# Fitting a helical minibinder to a gp53-like domain

A site built largely from β-strands poses a chemical problem for a helical binder: its side chains must cover greasy patches without leaving the polar groups between them buried and unpaired. Here the site belongs to a gp53-like domain-containing protein from Escherichia coli, and the binder has 63 residues in three helices. Every structure and binding outcome below comes from computation rather than experiment.

Target sequence: MTKSFADIKNLNPQKVRFGGTMQPLVTGDSIAYVPIGAQTLIIQIGAVPYFAASSFVKTFNVPFPNALLLGLGSWDAQPGTTVNVGGYAKESMTLFKTGSPASNSCHWIAIGY

Starting binder: MSEEEEDRIADEVERELERRVPGLSPQARAIVIAAVIALYRYTGDPEIVRNLADQLIDSLRRQ

In silico complex, binder last:
């Protein structure tokens, strides 16, 4: 009989879910430290206000010690509009506008270690 | 955010991962679930979370 998700959660519930607490940073960004096996993953999240330039360099309040693995962005309240993310570095990433979004802020997430 | 709401979100993400990225490792699934819950804790806006979670899941399909 295949174990259900609930059974796995009850046996070792804290390891299946988010194992950390969001910690606010000075600029209103947040950071979480998430243990995954023997490694600690770092997740940073924030928002930037609308920027008129074609790109915006997001400098992290806490540089990733080893590497930024993935960065994503989304315009607030503009479904179907994407933010391309590049310029991956331990200390920053670059948000690129695609198309012509209305004046909205952009939420971003960065995952690394 | 309540523990019950986080459980509901985790179940929803797990269903989407099984549907869209079958065979994903347990570690990768845990990362996605943690990221989505962290997004909910940060913003509380389900539209923003849905957009970023969708992008996150799609990024795994290219592995």
């Amino acid at each position: 009989m295949t174990k259900s998700f609930a059974d796995i959660k009850n046996l070792n519930p804290q390891k299946v879910r988010f194992g950390g607490t969001m910690q606010p940073l000075v600029t209103g960004d947040s950071i979480a430290y998430v243990p995954i096996g023997a490694q600690t993953l770092i997740i940073q999240i924030g928002a930037v206000p609308y920027f008129a330039a074609s790109s915006f360099v997001k400098t992290f309040n806490v540089p990733f010690p080893n590497a930024l693995l993935l960065g994503l962005g989304s315009w607030d309240a503009q479904p179907g509009t994407t933010v391309n993310v590049g310029g991956y570095a331990k200390e920053s990433m670059t948000l690129f506008k695609t198309g012509s979004p209305a004046s909205n802020s952009c939420h971003w997430i960065a995952i690394g270690y | 955010m309540s523990e019950e709401e986080e459980d509901r979100i985790a179940d929803e993400v797990e269903r989407e991962l099984e549907r869209r990225v079958p065979g994903l490792s347990p570690q990768a699934r845990a990362i996605v679930i943690a990221a989505v819950i962290a997004l909910y804790r940060y913003t509380g806006d389900p539209e923003i979370v849905r957009n970023l979670a969708d992008q996150l899941i799609d990024s795994l399909r290219r592995q």

Initially, binder helix 2 lies against target F18, V34, I36 and I45, helix 3 crosses target L70 to D76, and helix 1 forms salt bridges with target R17. Each trial modifies the current lead, at first this starting design.

## Trial 1: A to S at position 34, L to H at 52, L to F at 56

The predicted outcome is a large loss of affinity, with no reliable pose. In the lead, binder A34 touches target F18 and V34, while both leucines rest on target L72. Added polarity or bulk may disturb these contacts, but the three effects cannot be separated.

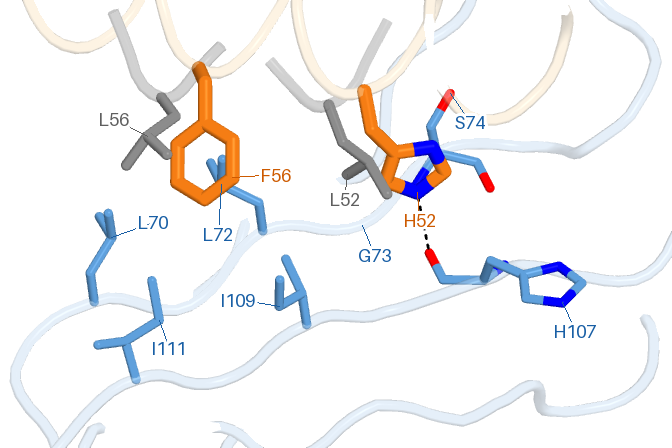
L to H at 52 and L to F at 56 near target L72, G73 and S74, with old side chains gray, new ones orange and target residues blue. Dashes in these pictures mark polar contacts in a single prediction; some don't hold up in repeat predictions, and the text doesn't count them.

## Trial 2: T to V at position 43

If valine replaces this threonine, binding is predicted to improve. In helix 2, threonine only grazes target H107, whereas valine packs against it. Exchanging a hydroxyl for a methyl probably makes this surface easier to bury. Binder R41 loses contact with target M22, and binder Y42 loses target D29 and its hydrogen bond to the target G28 backbone, yet the variant becomes the current lead.

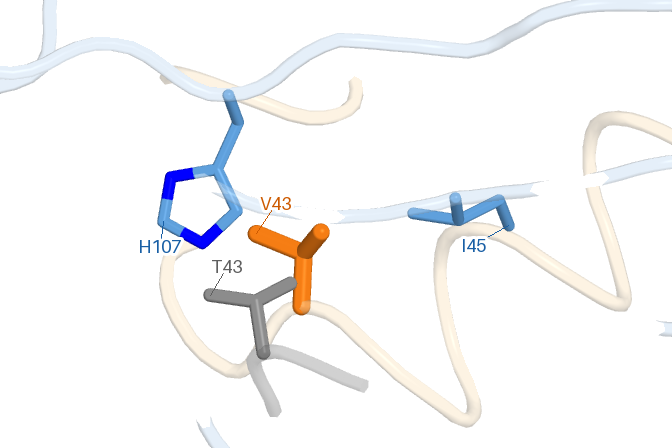
T to V at 43 beside target I45 and H107.

## Trial 3: L to H at position 52

Versus the current lead, this histidine variant is predicted to bind far worse and cannot be placed with confidence. The helix 3 leucine covers target L72, G73 and S74, where a flat, polar imidazole is probably a poor substitute. This change could alone account for trial 1.

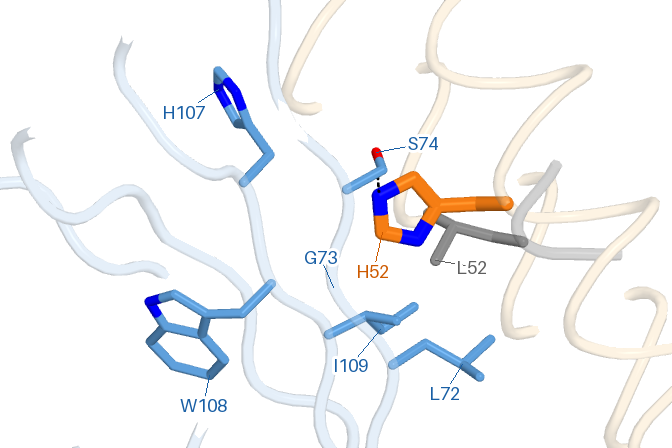
L to H at 52 near target L72, G73, S74 and I109.

## Trial 4: P to Q at position 26

In predicted binding, glutamine here leaves the binder on par with the current lead, and it is not kept. The helix 2 proline brushes target I8, and glutamine brushes target K3, S4 and D7 instead. Such faint contacts apparently matter little.

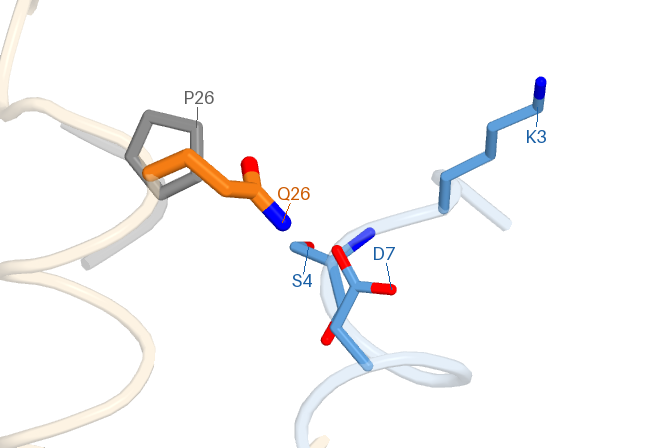
P to Q at 26 near target K3, S4 and D7.

## Trial 5: I to N at position 48

Asparagine here seems to diminish modelled affinity greatly. The helix 3 isoleucine packs against target D76, P79 and H107. Asparagine instead hydrogen-bonds to target S74 and D76, while binder N51 loses its bond to the target G80 backbone. Polar groups must shed water to pair, so the new bonds probably fail to repay the lost packing.

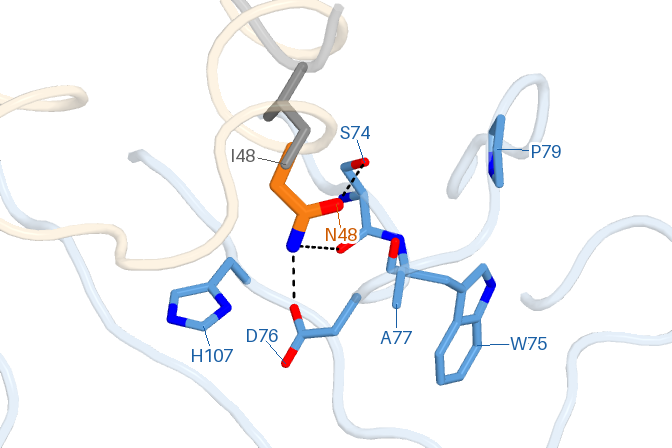
I to N at 48 among target S74, D76, P79 and H107.

## Trial 6: A to L at position 35, Y to S at 42, N to F at 51

These changes severely compromise predicted affinity, leaving the pose uncertain. Binder A35 lightly touches target I43, I109 and I111, Y42 covers target S30 and I45, and N51 hydrogen-bonds to target S74 and G80. Leucine may crowd its site, serine covers less, and phenylalanine cannot make those bonds; any could contribute.

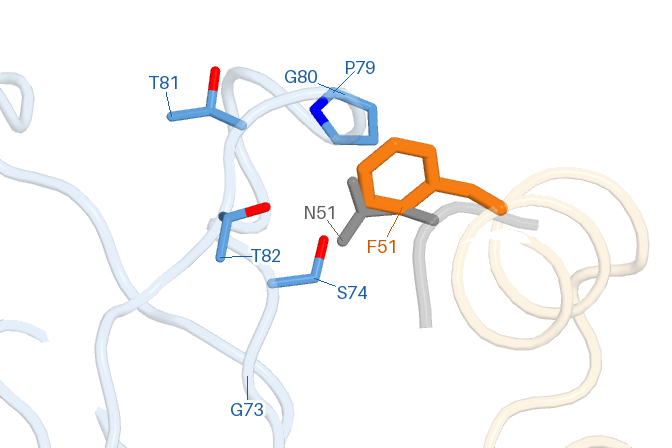
N to F at 51 near target S74, P79 and G80, with the variant laid onto the earlier pose.

## Trial 7: E to K at position 14, A to E at 38, L to Q at 39

The prediction is a steep loss of affinity, without a dependable pose. Binder E14, in helix 1, has no steady target contact. In helix 2, A38 meets target F18, and L39 meets target I45 and I109. Placing a carboxylate and an amide against these hydrocarbons is the likelier problem.

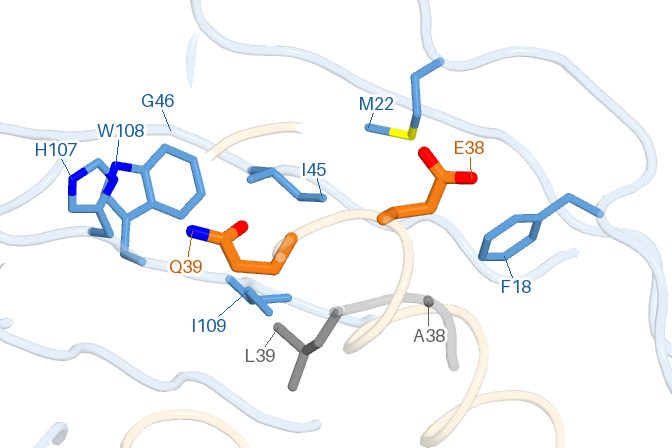
A to E at 38 and L to Q at 39 near target F18, I45 and I109.

## Trial 8: I to V at position 48, Q to L at 55, L to Q at 56

If these changes enter helix 3, binding is expected to weaken sharply, and no convincing pose emerges. Valine shortens the side chain facing target P79 and H107. Leucine cannot reproduce binder Q55's hydrogen bond to the target G73 backbone, and glutamine at 56 brings polarity to target L72. Their individual costs remain unknown.

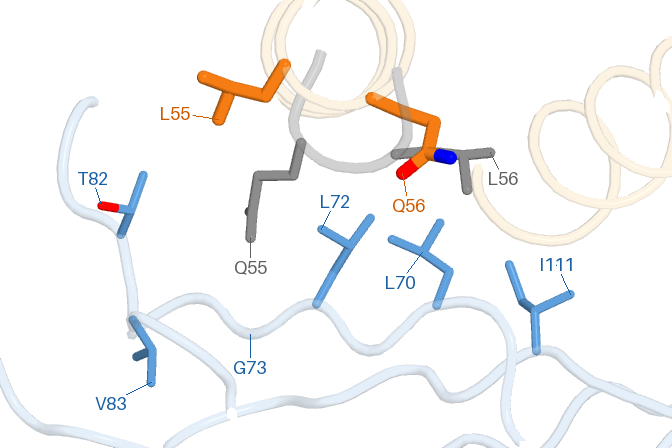
Q to L at 55 and L to Q at 56 near target L72, G73 and T82.

## Trial 9: A to V at position 34, L to W at 39, I to A at 48

Against the current lead, this variant binds much worse in the model, which cannot settle its position. Larger groups replace binder A34, against target V34, and binder L39, against target I45 and I109, while position 48 shrinks. All remain hydrophobic, suggesting that shape matters as well as greasiness.

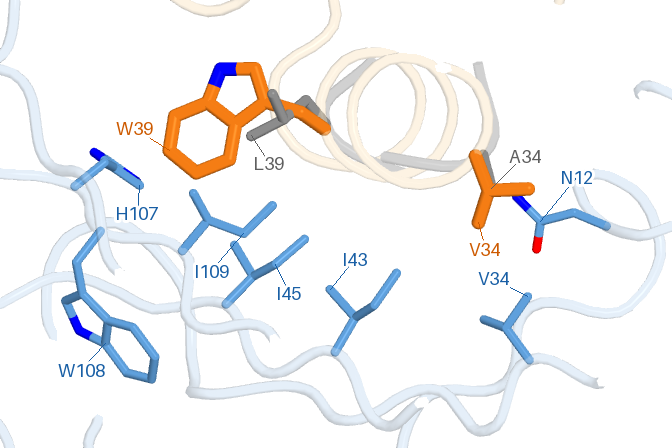
A to V at 34 and L to W at 39 near target V34, I45 and I109.

## Trial 10: P to Q at position 26, A to Y at 38, Q to L at 55

These changes presumably make the binder far inferior in predicted binding, and no trustworthy pose results. Glutamine at 26 is neutral alone, so suspicion falls on fitting tyrosine where alanine meets target F18, or on losing the hydrogen bond to target G73.

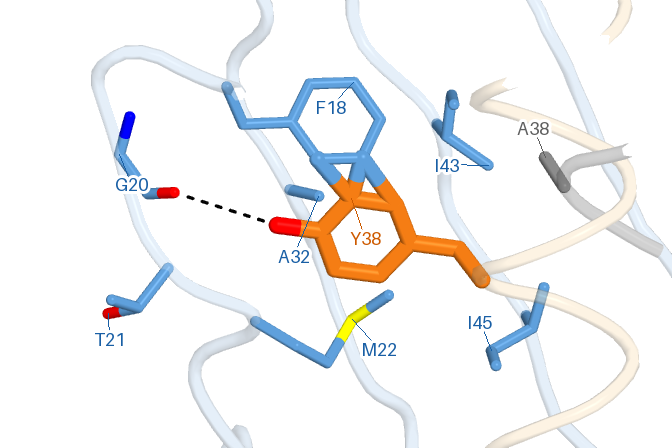
A to Y at 38 near target F18, M22 and I45.

## Trial 11: P to I at position 26

Isoleucine seems to leave computed affinity intact, and the lead is unchanged. Like proline, it only skims target I8. Neither a polar nor a greasy replacement gains much at this margin.

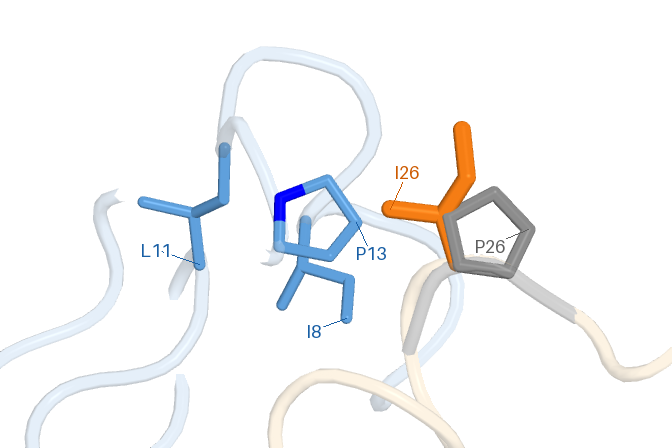
P to I at 26 near target I8, L11 and P13, with the old binder laid onto the new pose.

## Trial 12: L to V at position 39

This change heavily compromises predicted affinity and leaves no credible pose. Leucine reaches from helix 2 to target I45 and I109. Valine is also hydrophobic, but it is shorter and branches closer to the backbone, so it probably cannot fill the same space.

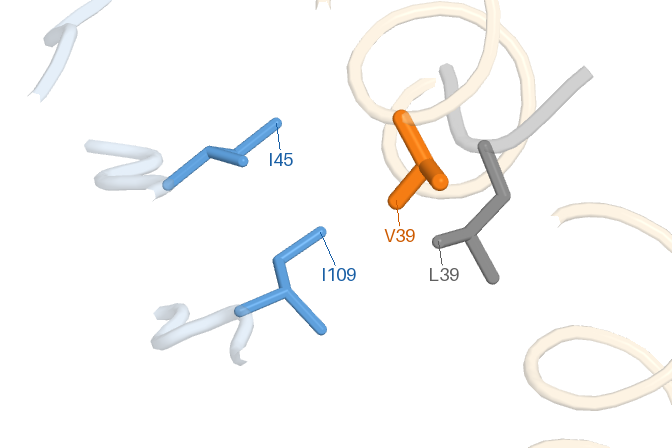
L to V at 39 facing target I45 and I109.

## Trial 13: I to T at position 31, A to M at 38, L to S at 39

The computed outcome is a large loss of affinity. Threonine keeps target L41 but loses I36, methionine trades target F18 for M22 and A32, and serine scarcely reaches target I45 and I109. Binder Y42 regains its bond to the target G28 backbone. Thinner packing at 39 fits trial 12, although the other changes may contribute.

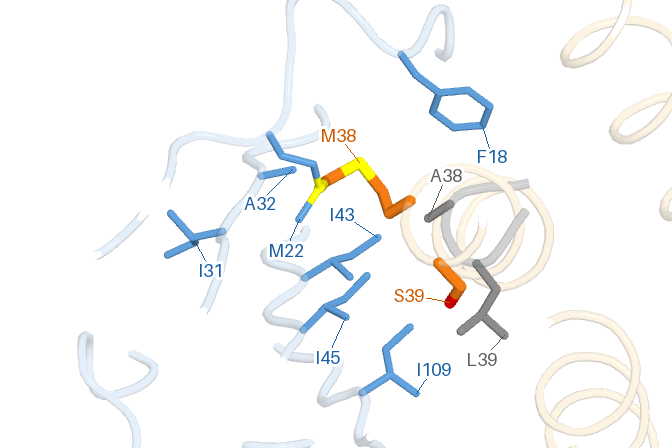
A to M at 38 and L to S at 39 near target F18, M22, I45 and I109.

## Trial 14: A to V at position 10, A to I at 35, Q to H at 55

With these changes, binding is predicted to weaken drastically, and the pose is unresolved. Binder A10 makes no lasting target contact. Isoleucine at 35 may crowd target I43, I109 and I111, while histidine may not reproduce glutamine's bond to target G73 or its packing against target L72 and T82.

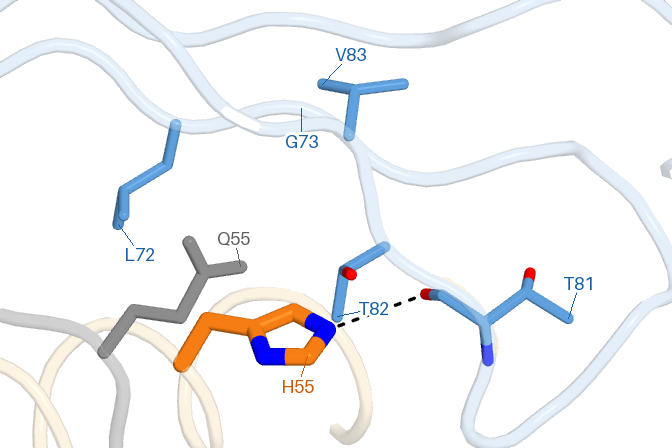
Q to H at 55 near target L72, G73 and T82.

## Trial 15: E to R at position 6, A to R at 30, E to R at 47

Versus the current lead, this variant is predicted to bind better, and it takes over as lead. Binder R30, in helix 2, keeps alanine's contact with target I36 and adds target L11, plausibly through its long aliphatic stem. Position 47 touches target P79 before and after, and position 6 remains without a steady partner. The binder also becomes more positive, and no single change can be credited.

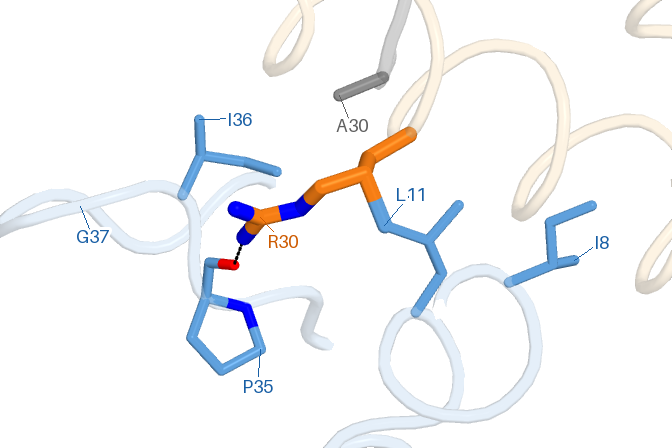
A to R at 30 near target L11 and I36.

## Trial 16: P to Q at position 26, A to S at 34, A to V at 38

In modelled binding, these changes leave the binder far below the current lead, with no secure pose. Binder P26 now has no steady contact, whereas the alanines meet target V34 and F18. A hydroxyl or extra branching may disrupt their close fit.

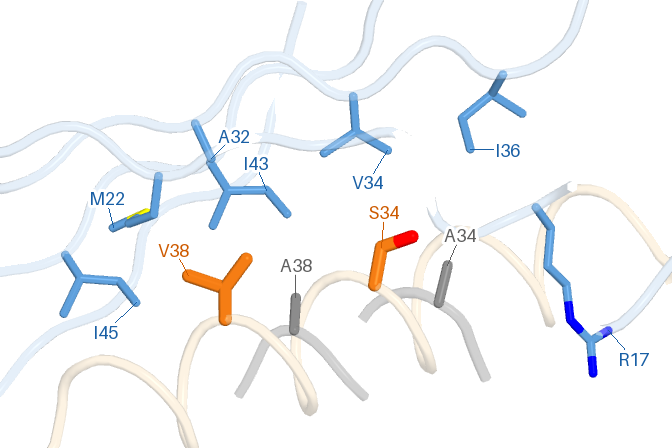
A to S at 34 and A to V at 38 near target M22, V34 and I45.

## Trial 17: P to Q at position 26, I to T at 33, Y to G at 42

Together these seem to reduce predicted affinity markedly. Position 26 stays clear of the target, and T33 newly grazes target F5. Glycine forfeits tyrosine's packing against target M22, S30 and I45, the pose shifts, and binder R30 loses target L11. The missing ring is the likeliest cause, though it is not tested alone.

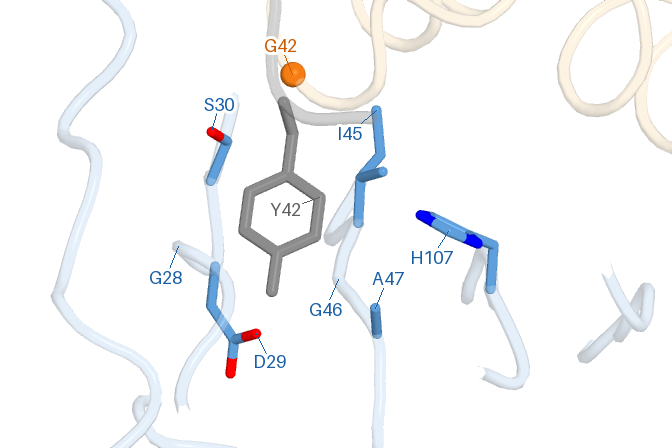
Y to G at 42 near target S30, I45 and H107.

## Trial 18: E to V at position 14, R to V at 30, R to N at 47

These changes compromise predicted affinity and are not kept. Binder V30 still meets target L11 and I36, N47 still meets target P79, and V14 gains target F5 and I8. Binder D7 and P26 also pick up target K9 and K3, respectively. The contacts do not explain the decline.

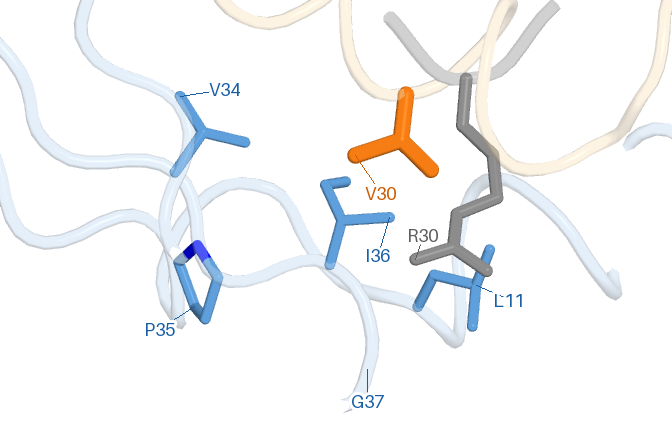
R to V at 30 near target L11 and I36.

## What the target asks of a binder

The best design comes from trial 15 and carries R6, R30, V43 and R47. It has a confidently modelled interface and is predicted to bind far better than the start.

Final binder: MSEEERDRIADEVERELERRVPGLSPQARRIVIAAVIALYRYVGDPRIVRNLADQLIDSLRRQ

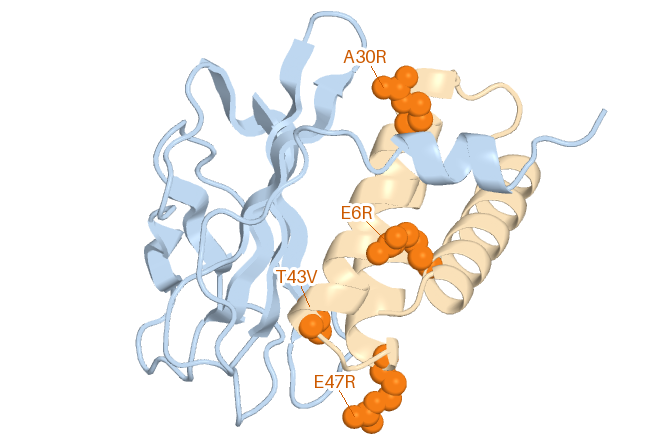
The final complex, target pale blue and binder pale orange, with side chains that differ from the start as orange spheres.

The predictions favor well-fitted hydrophobic side chains on binder helices 2 and 3. Single changes support L39 against target I45 and I109, V43 against target H107, I48 against target P79 and H107, and L52 across target L72 to S74.

Combined changes suggest, less firmly, keeping alanines at binder positions 34, 35 and 38, tyrosine at 42 and leucine at 56, with the amides of N51 and Q55 bonding to target S74 and G73. The arginines at 6, 30 and 47 are favored as a group, and position 26 tolerates both replacements tried. The modelled site discourages shortening L39, making positions 48 or 52 polar, and probably enlarging the alanines that face the target.